Nanobody mutations against a pentapeptide repeat protein

This site, on a pentapeptide repeat protein from Pseudomonadota, mixes acidic and basic side chains with small polar and hydrophobic ones across short strands and loops. A binder must cover nonpolar surface without burying nearby charges unpartnered.

Target sequence: MASKFSKRWTAGQLAALEKILADAARKANLGPMPESDFGLTDDGKVDFRGAVLREAVRYLRVSNVDFSDLVFQEGASINESELTDCRLDRIDMRNVFVRRRFARCSFLGAKLGGARLGGVFSDCTFEGATLSKAFATDVRFERCIFTGATLSGVHFISCTFDQCVFDGVKKLSGSVAGSRFIGESVQAHLSDCIVDNVRFAS

Starting nanobody: QVQLVESGGGLVQPRGSLRLSCAASGFTSIPYFMSWYRQAPGKEREMVSTIIIKNGNTNYSDSVKGRFTISRDNAKNTVYLHMNSLKPEDTAVYYCNALTRGGGPWGQGTQVTVSS

Computed backbone of the complex, before any changes:
């Protein structure tokens, strides 16, 4: 079901957003944050909620943007990108590549089933997110929150989970083979997982 | 909506100590974690220390490990950064952050200056 934010976008505004993101990606560095026709959210983020992306965006490097309820048309993506202090709440990224670097980002209620995660996720929340059958190889999760998340049948191979919180996870099953868990005991949460060559450290 | 107010910065001599405070206000919700970040002129904002509120686990960047201690007041939504053995390299604006529903606006920060 489309969010209330998706109805506010005109075709011209969506085309302008795509140009803004493409220009930001081409600059390769942090420039001035793009402005939104909708201003800032209540918590001070650039308001791109409910936008529809029709093209793949790569190498985006942005901060303090609210991409919640973003809709990806076939072939669209945000990949090989660095997002900092961003919201991606309720975003539908099923079977999409989610790669490179995410710091202090929210994936609250996000649909990440079958997503292919890559790179580093630091200080992110996946509360209420669905990551069923998500795939991650050699990914680093630092201080990430999985409370209320559903991680059924995941393929988290050779990953690092450093000080992550699994208390209150709804489901965790699949494979975490070769992965490293650093911090307080997580073993009780792994009873339904394949744990070949998993390492635990304090 | 949670609001974060940093305080306790100031000018201090090398090897001195300082305690920063971060008070959360406007909300009774408990964040997932609270963190201290710092930003020196010309540098990117970097994580200094974090505490996971639910289980009390702490984490520190390598540059401050053994010198800084993050702690929480059990009776308040207040987090402290106790900084010992301060060095000129610690000079920066220190920011508090709390993860509630994807974070929140950054405060104004508090300046820490360690004389050379």
């Amino acid at each position: 079901m489309a969010s209330k934010f998706s109805k506010r976008w005109t075709a011209g505004q969506l085309a302008a957003l795509e140009k803004i993101l493409a220009d930001a990606a081409r600059k390769a560095n942090l420039g001035p944050m793009p402005e939104s026709d909708f201003g800032l959210t209540d918590d001070g983020k650039v308001d791109f909620r409910g936008a529809v992306l029709r093209e793949a965006v790569r190498y985006l490097r942005v901060s303090n943007v609210d991409f919640s309820d973003l809709v990806f048309q076939e072939g669209a993506s945000i990949n090989e990108s660095e997002l900092t202090d961003c919201r991606l709440d309720r975003i539908d990224m099923r079977n999409v590549f989610v790669r490179r670097r995410f710091a202090r980002c929210s994936f609250l209620g996000a649909k990440l089933g079958g997503a292919r995660l890559g790179g580093v996720f630091s200080d992110c929340t996946f509360e209420g997110a669905t990551l069923s059958k998500a795939f991650a190889t050699d990914v680093r999760f630092e201080r990430c929150i999985f409370t209320g998340a559903t991680l059924s049948g995941v393929h988290f191979i050779s990953c690092t989970f450093d000080q992550c919180v699994f208390d209150g996870v709804k489901k965790l099953s699949g494979s975490v083979a070769g992965s490293r868990f650093i911090g307080e005991s997580v073993q009780a949460h792994l009873s339904d997982c394949i744990v070949d060559n998993v390492r635990f450290a304090s | 909506q949670v609001q974060l107010v940093e305080s306790g910065g100031g000018l201090v001599q090398p090897r001195g100590s300082l305690r920063l405070s971060c008070a959360a206000s406007g909300f009774t919700s408990i964040p997932y974690f609270m963190s201290w970040y710092r930003q020196a002129p010309g540098k990117e904002r970097e994580m200094v220390s974090t505490i996971i509120i639910k289980n009390g686990n702490t984490n520190y960047s390598d540059s401050v490990k053994g010198r800084f201690t993050i702690s929480r007041d059990n009776a308040k939504n207040t987090v402290y950064l106790h900084m010992n053995s301060l060095k000129p390299e610690d000079t920066a604006v220190y920011y508090c952050n709390a993860l509630t529903r994807g974070g929140g606006p950054w405060g104004q920060g508090t300046q820490v200056t360690v004389s050379s």

All structures and outcomes here are computed predictions, and none is measured. Residues are numbered sequentially along each chain, not by an antibody scheme. Every mutation is in the nanobody, and each mutant is compared with the parent sequence, the best design so far.

1. Problem: What do L99->Q and G104->K, both in CDR3, do together?

Solution: Computed binding drops sharply, and the parent stays. L99 only grazes target D123, C124, T125 and I145, and G104 has no steady contact. The mutant has no reliable pose, so neither mutation can be singled out.

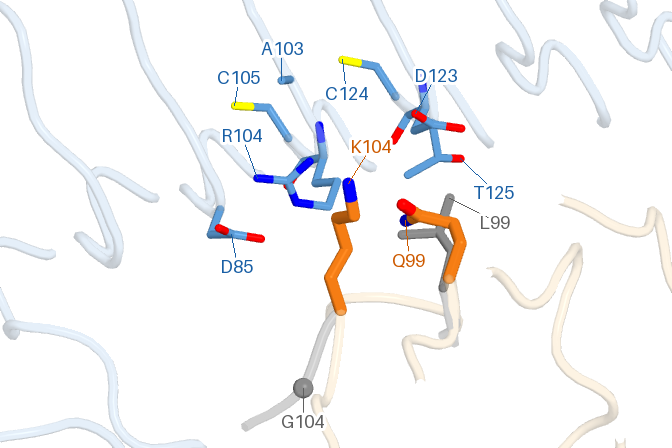
L99->Q and G104->K are overlaid on the parent's pose near target R104 and D123 to T125, with old side chains gray, new ones orange and target residues blue. These views use one predicted model apiece and draw its polar contacts as dashes; some don't hold up in repeat predictions, and the text doesn't count them.

2. Problem: How does K54->H in CDR2 fare?

Solution: The calculation disfavors it, so K54 remains. The lysine lightly touches target D167, while the histidine mutant cannot be placed confidently. Losing a positive charge near that aspartate may be the cost.

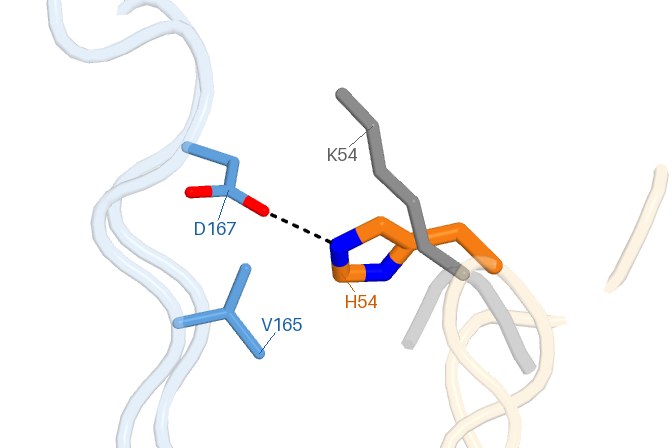
K54->H is shown with target V165 and D167.

3. Problem: What follows from I52->N in CDR2 with G104->M in CDR3?

Solution: The modelled interaction gets much stronger, and this mutant becomes the parent. N52 gives up isoleucine's contact with target V165, but M104 packs against target R104, C105, S106, C124 and T125, where glycine made no steady contact. The pose shifts, bringing binder Y32 and F33 onto target V165 and binder L99 onto target D123. Flexible, nonpolar methionine plausibly fills unused space, though the two mutations are not separated.

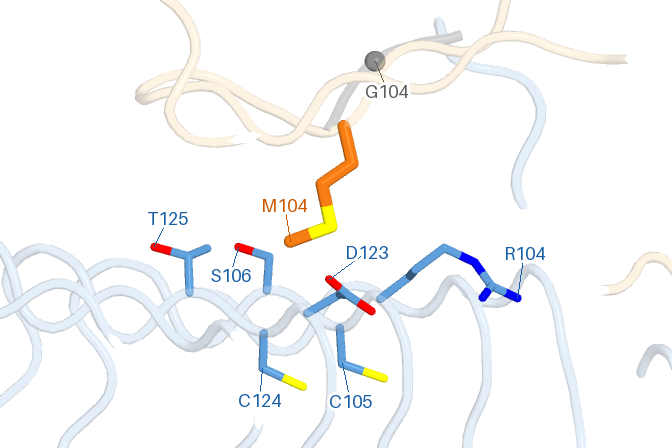
G104->M is shown with target R104 to S106 and D123 to T125.

4. Problem: What happens with T50->S and N55->D in CDR2?

Solution: Computed binding is about level, and neither is kept. The smaller S50 loosens its packing on target R143. D55 replaces a hydrogen bond to target E184 with a nearby like charge, and binder M104 loses target C124. These apparent costs do not show in the outcome.

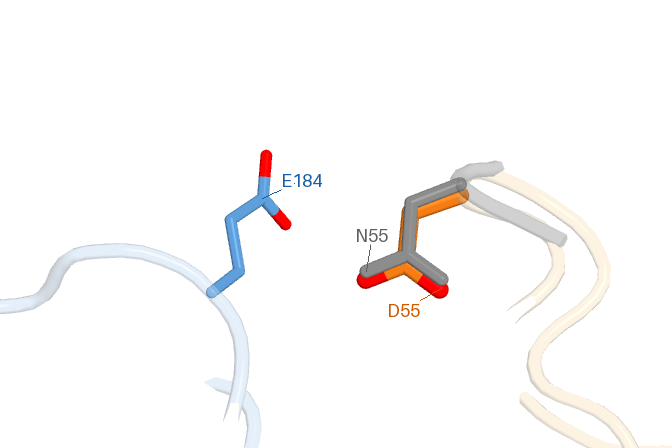
N55->D is shown with target E184.

5. Problem: How do L99->K and M104->T change the CDR3 interface?

Solution: The calculation strongly disfavors the pair, which is dropped. K99 packs on target D123 and I145 as leucine does, but the shorter T104 holds none of methionine's contacts. Binder F33 also loses target I145, and binder Y37 its hydrogen bond to target R104. Lost reach at binder position 104 is a likely contributor.

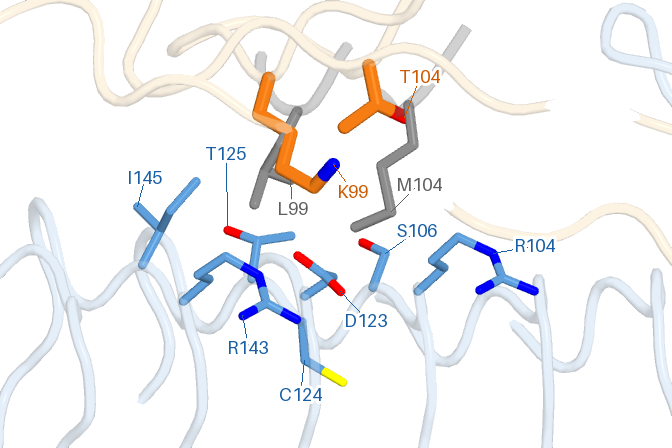
M104->T and L99->K are shown with target R104, S106, D123 and I145.

6. Problem: What comes of Y32->L in CDR1 with R101->F in CDR3?

Solution: Computed binding goes down steeply, leaving the parent in place. L32 keeps target I145 but loses tyrosine's packing on V165 and hydrogen bond to T147. F101 rests on target E127 without arginine's salt bridge, and binder F33 slips off target I145. Removing both polar partners from this polar edge may be costly.

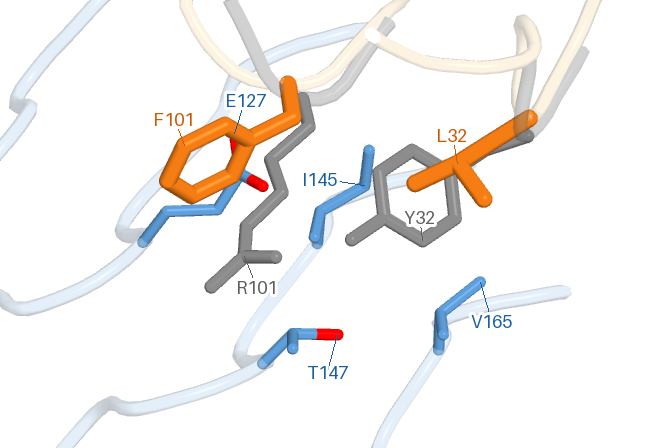
Y32->L and R101->F are shown with target E127, I145, T147 and V165.

7. Problem: How does N57->Q in CDR2 fare with G103->R in CDR3?

Solution: Computed binding goes up, and both are carried forward. The longer Q57 packs on target Q163, which asparagine only brushes. Glycine 103 barely reaches target R87, whereas R103 forms a salt bridge with target D42 and packs on D43, despite R87's like charge. Binder G102 gains a backbone hydrogen bond to target R87. Either mutation could be responsible.

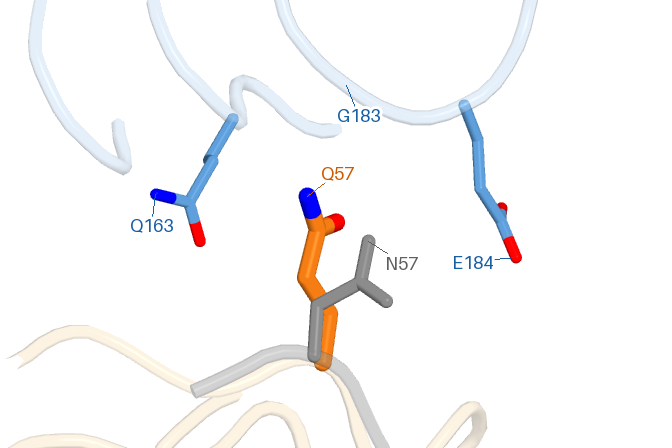
N57->Q is shown with target Q163, G183 and E184.

8. Problem: What do L99->S and M104->H in CDR3 do?

Solution: The modelled interaction hardly changes, so the parent stands. S99 loosens leucine's packing on target D123 and I145. H104 packs on target R104 and C105, giving up S106 and T125 but hydrogen bonding to the backbone of R104 and D123. Binder E44 gains a salt bridge with target R61. New polar bonds may offset lost packing.

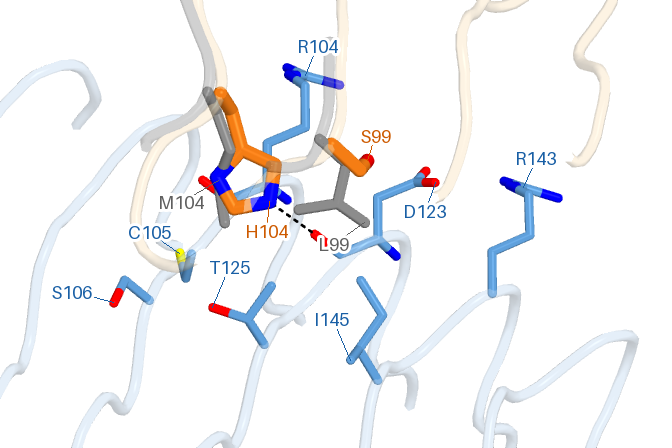
M104->H and L99->S are shown with target R104, C105, D123 and I145.

9. Problem: What is the effect of F33->W in CDR1 with G102->A in CDR3?

Solution: The modelled interaction gets weaker, and both are discarded. F33 covers target R143, I145 and V165, while W33 covers R143 and Q163. A102 retains the backbone bond to target R87. New hydrogen bonds from binder Q57 and R101 apparently cannot make up for leaving the two hydrophobic residues.

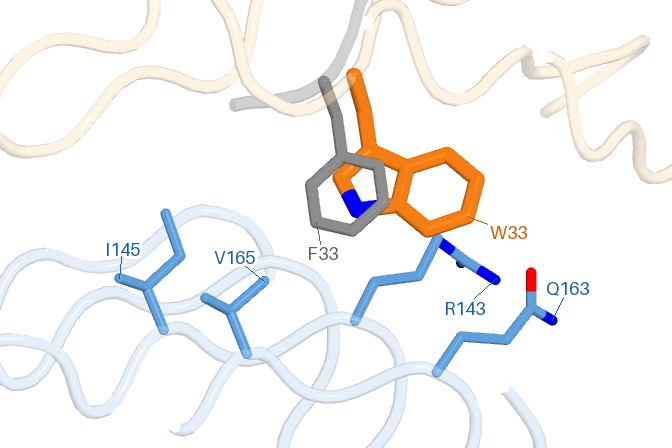
F33->W is shown with target R143, I145, Q163 and V165.

10. Problem: What about F33->Q in CDR1 with G102->Y in CDR3?

Solution: This mutant is disfavored by the calculation and is not kept. Q33 trades phenylalanine's packing for a hydrogen bond to target D123. Y102 packs on target L108, and the backbone bond to target R87 passes to binder R101. Among other shifts, binder K54 loses its salt bridge with target D167. A polar amide probably suits the hydrophobic patch poorly.

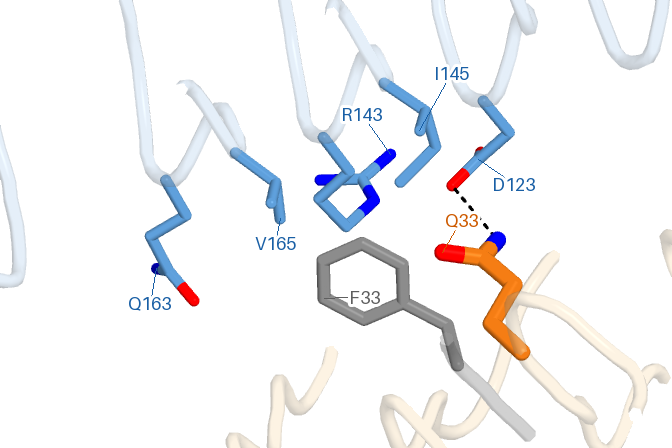
F33->Q is shown with target D123, R143, I145 and V165.

11. Problem: How do F33->M in CDR1 and N97->S in CDR3 fare?

Solution: Computed binding falls by a large margin, and the parent is retained. M33 keeps only target R143. S97 hydrogen bonds to target R104, which asparagine barely touches, but binder Y37 and W106 lose their bonds to target R104 and D85. Despite some gains elsewhere, methionine seems a poor substitute for the flat ring, though S97 may share the blame.

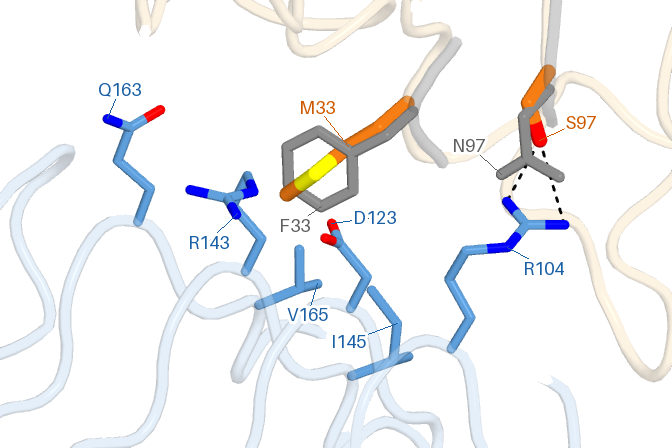
F33->M and N97->S are shown with target R104, R143, I145 and V165.

12. Problem: What happens when G102->E and R103->D make CDR3 more acidic?

Solution: The calculation has no clear preference, so the parent stays. E102 keeps the backbone bond to target R87 and adds packing on L108. D103 swaps the salt bridge with target D42 for one with R87, and sits near the like-charged D43. Either charge seems to find both a partner and a repulsion here.

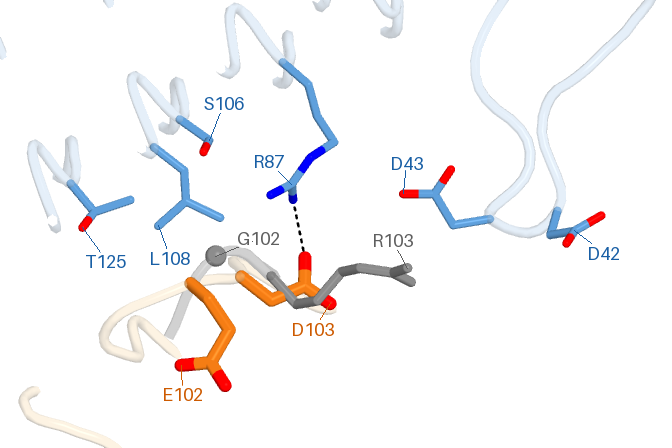
G102->E and R103->D are shown with target D42, D43, R87 and L108.

13. Problem: What results from Y32->W in CDR1 with R101->S in CDR3?

Solution: Computed binding holds roughly steady, and neither is adopted. W32 loses tyrosine's hydrogen bond to target E127 but keeps I145 and V165 and adds T147. S101 replaces the salt bridge to target E127 with a hydrogen bond. Unlike mutant 6, this one keeps an aromatic at 32 and a polar partner at 101, which may explain the tolerance.

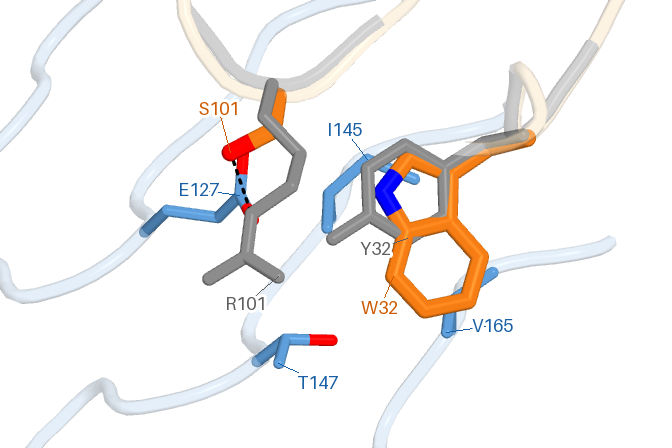
Y32->W and R101->S are shown with target E127, I145, T147 and V165.

14. Problem: What does F33->G in CDR1 do alone?

Solution: The modelled interaction gets far weaker, so F33 stays. Glycine removes the ring that covers target R143, I145 and V165, and no dependable pose emerges. This single mutation supports F33 as an anchor.

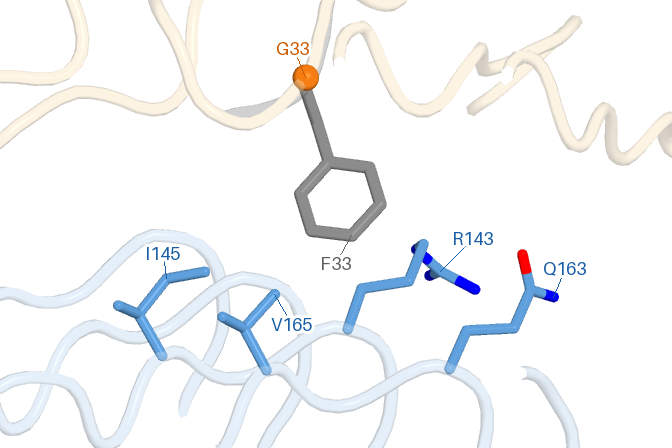
F33->G is shown with target R143, I145 and V165.

15. Problem: How does F33->K in CDR1 fare with T50->Y in CDR2?

Solution: The pair is heavily disfavored by the calculation and is dropped. Both original residues pack on target R143, and the mutant's pose is uncertain. Lysine might repel that arginine and tyrosine might crowd it, but no contacts confirm this.

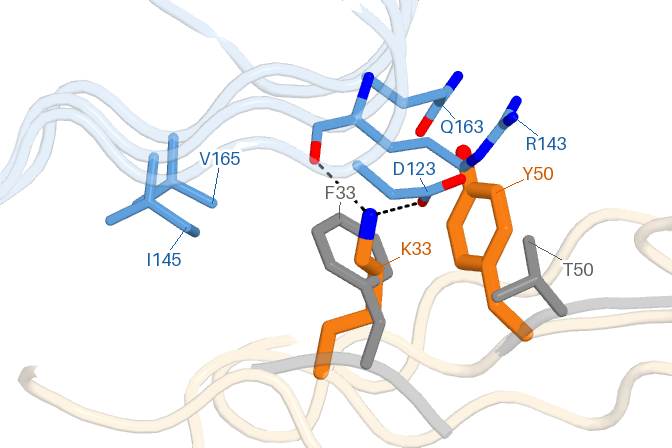
F33->K and T50->Y are shown with target D123, R143, I145 and V165.

16. Problem: What is the effect of N97->W in CDR3?

Solution: The calculation favors it, and the mutant becomes the parent. Asparagine just brushes target R104, whereas tryptophan packs on R104 and D123, although binder M104 loses target T125. A broad ring plausibly suits arginine's flat, charged group.

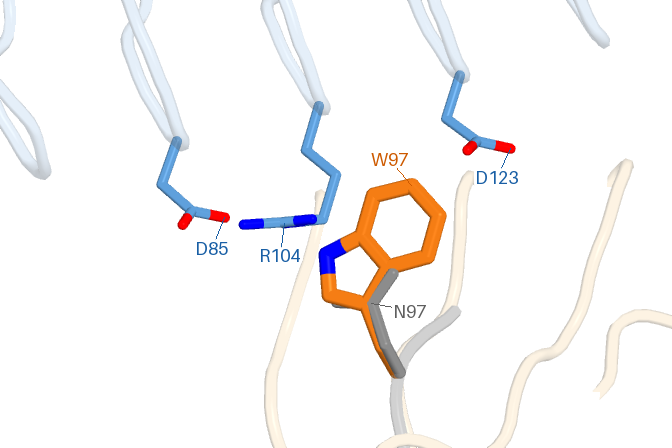
N97->W is shown with target D85, R104 and D123.

17. Problem: What does N55->R in CDR2 do?

Solution: Computed binding is essentially unchanged, and N55 remains. Arginine replaces a hydrogen bond to target E184 with salt bridges to D167 and E184. These contacts do not explain the lack of gain, though exposure to water may blunt them.

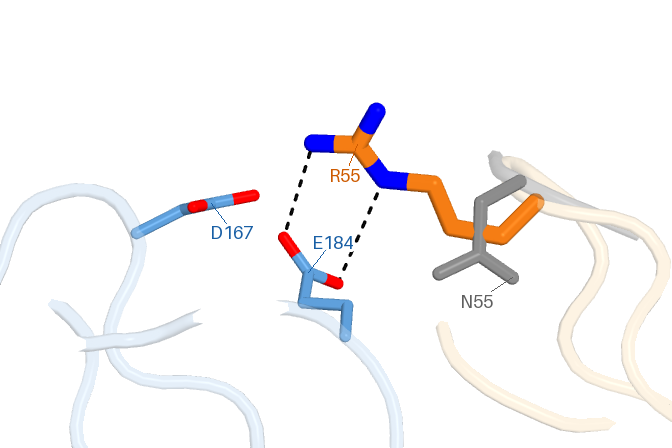
N55->R is shown with target D167 and E184.

The best design is mutant 16, carrying I52->N, N57->Q, N97->W, G103->R and G104->M. Its predicted binding is far stronger than the starting nanobody's, and its interface is modelled with confidence.

Final sequence: QVQLVESGGGLVQPRGSLRLSCAASGFTSIPYFMSWYRQAPGKEREMVSTINIKNGQTNYSDSVKGRFTISRDNAKNTVYLHMNSLKPEDTAVYYCWALTRGRMPWGQGTQVTVSS

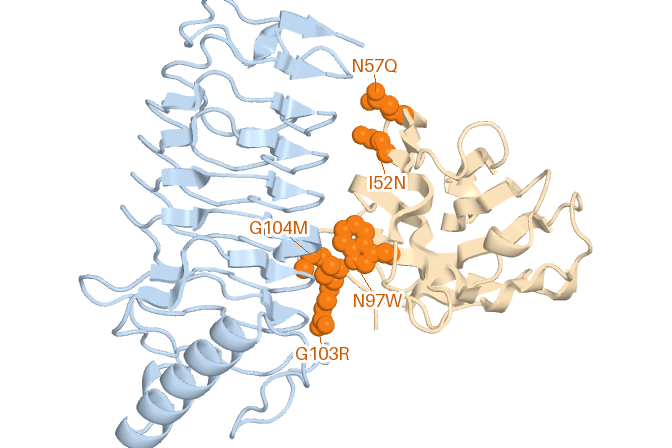
The final complex shows the target in pale blue, the binder in pale orange and the side chains that differ from the start as orange spheres.

Against this target, the predictions favor phenylalanine at binder position 33, covering target R143, I145 and V165; every mutant replacing it fares worse. They favor tryptophan at 97, joining the binder's framework Y37 and W106 around target R104. Binder position 104 appears to need a side chain that reaches the target's R104 to S106 strand, such as methionine or perhaps histidine. An aromatic at 32 with a polar residue at 101 suits target I145 and E127, and lysine at 54 suits target D167. Binder Q57 and R103 are favored as a pair, while charge changes at 55 and 103 make little difference in the mutants tried. The predictions argue against uncovering the hydrophobic patch, shortening binder residue 104, or removing the polar groups at 32 and 101 together.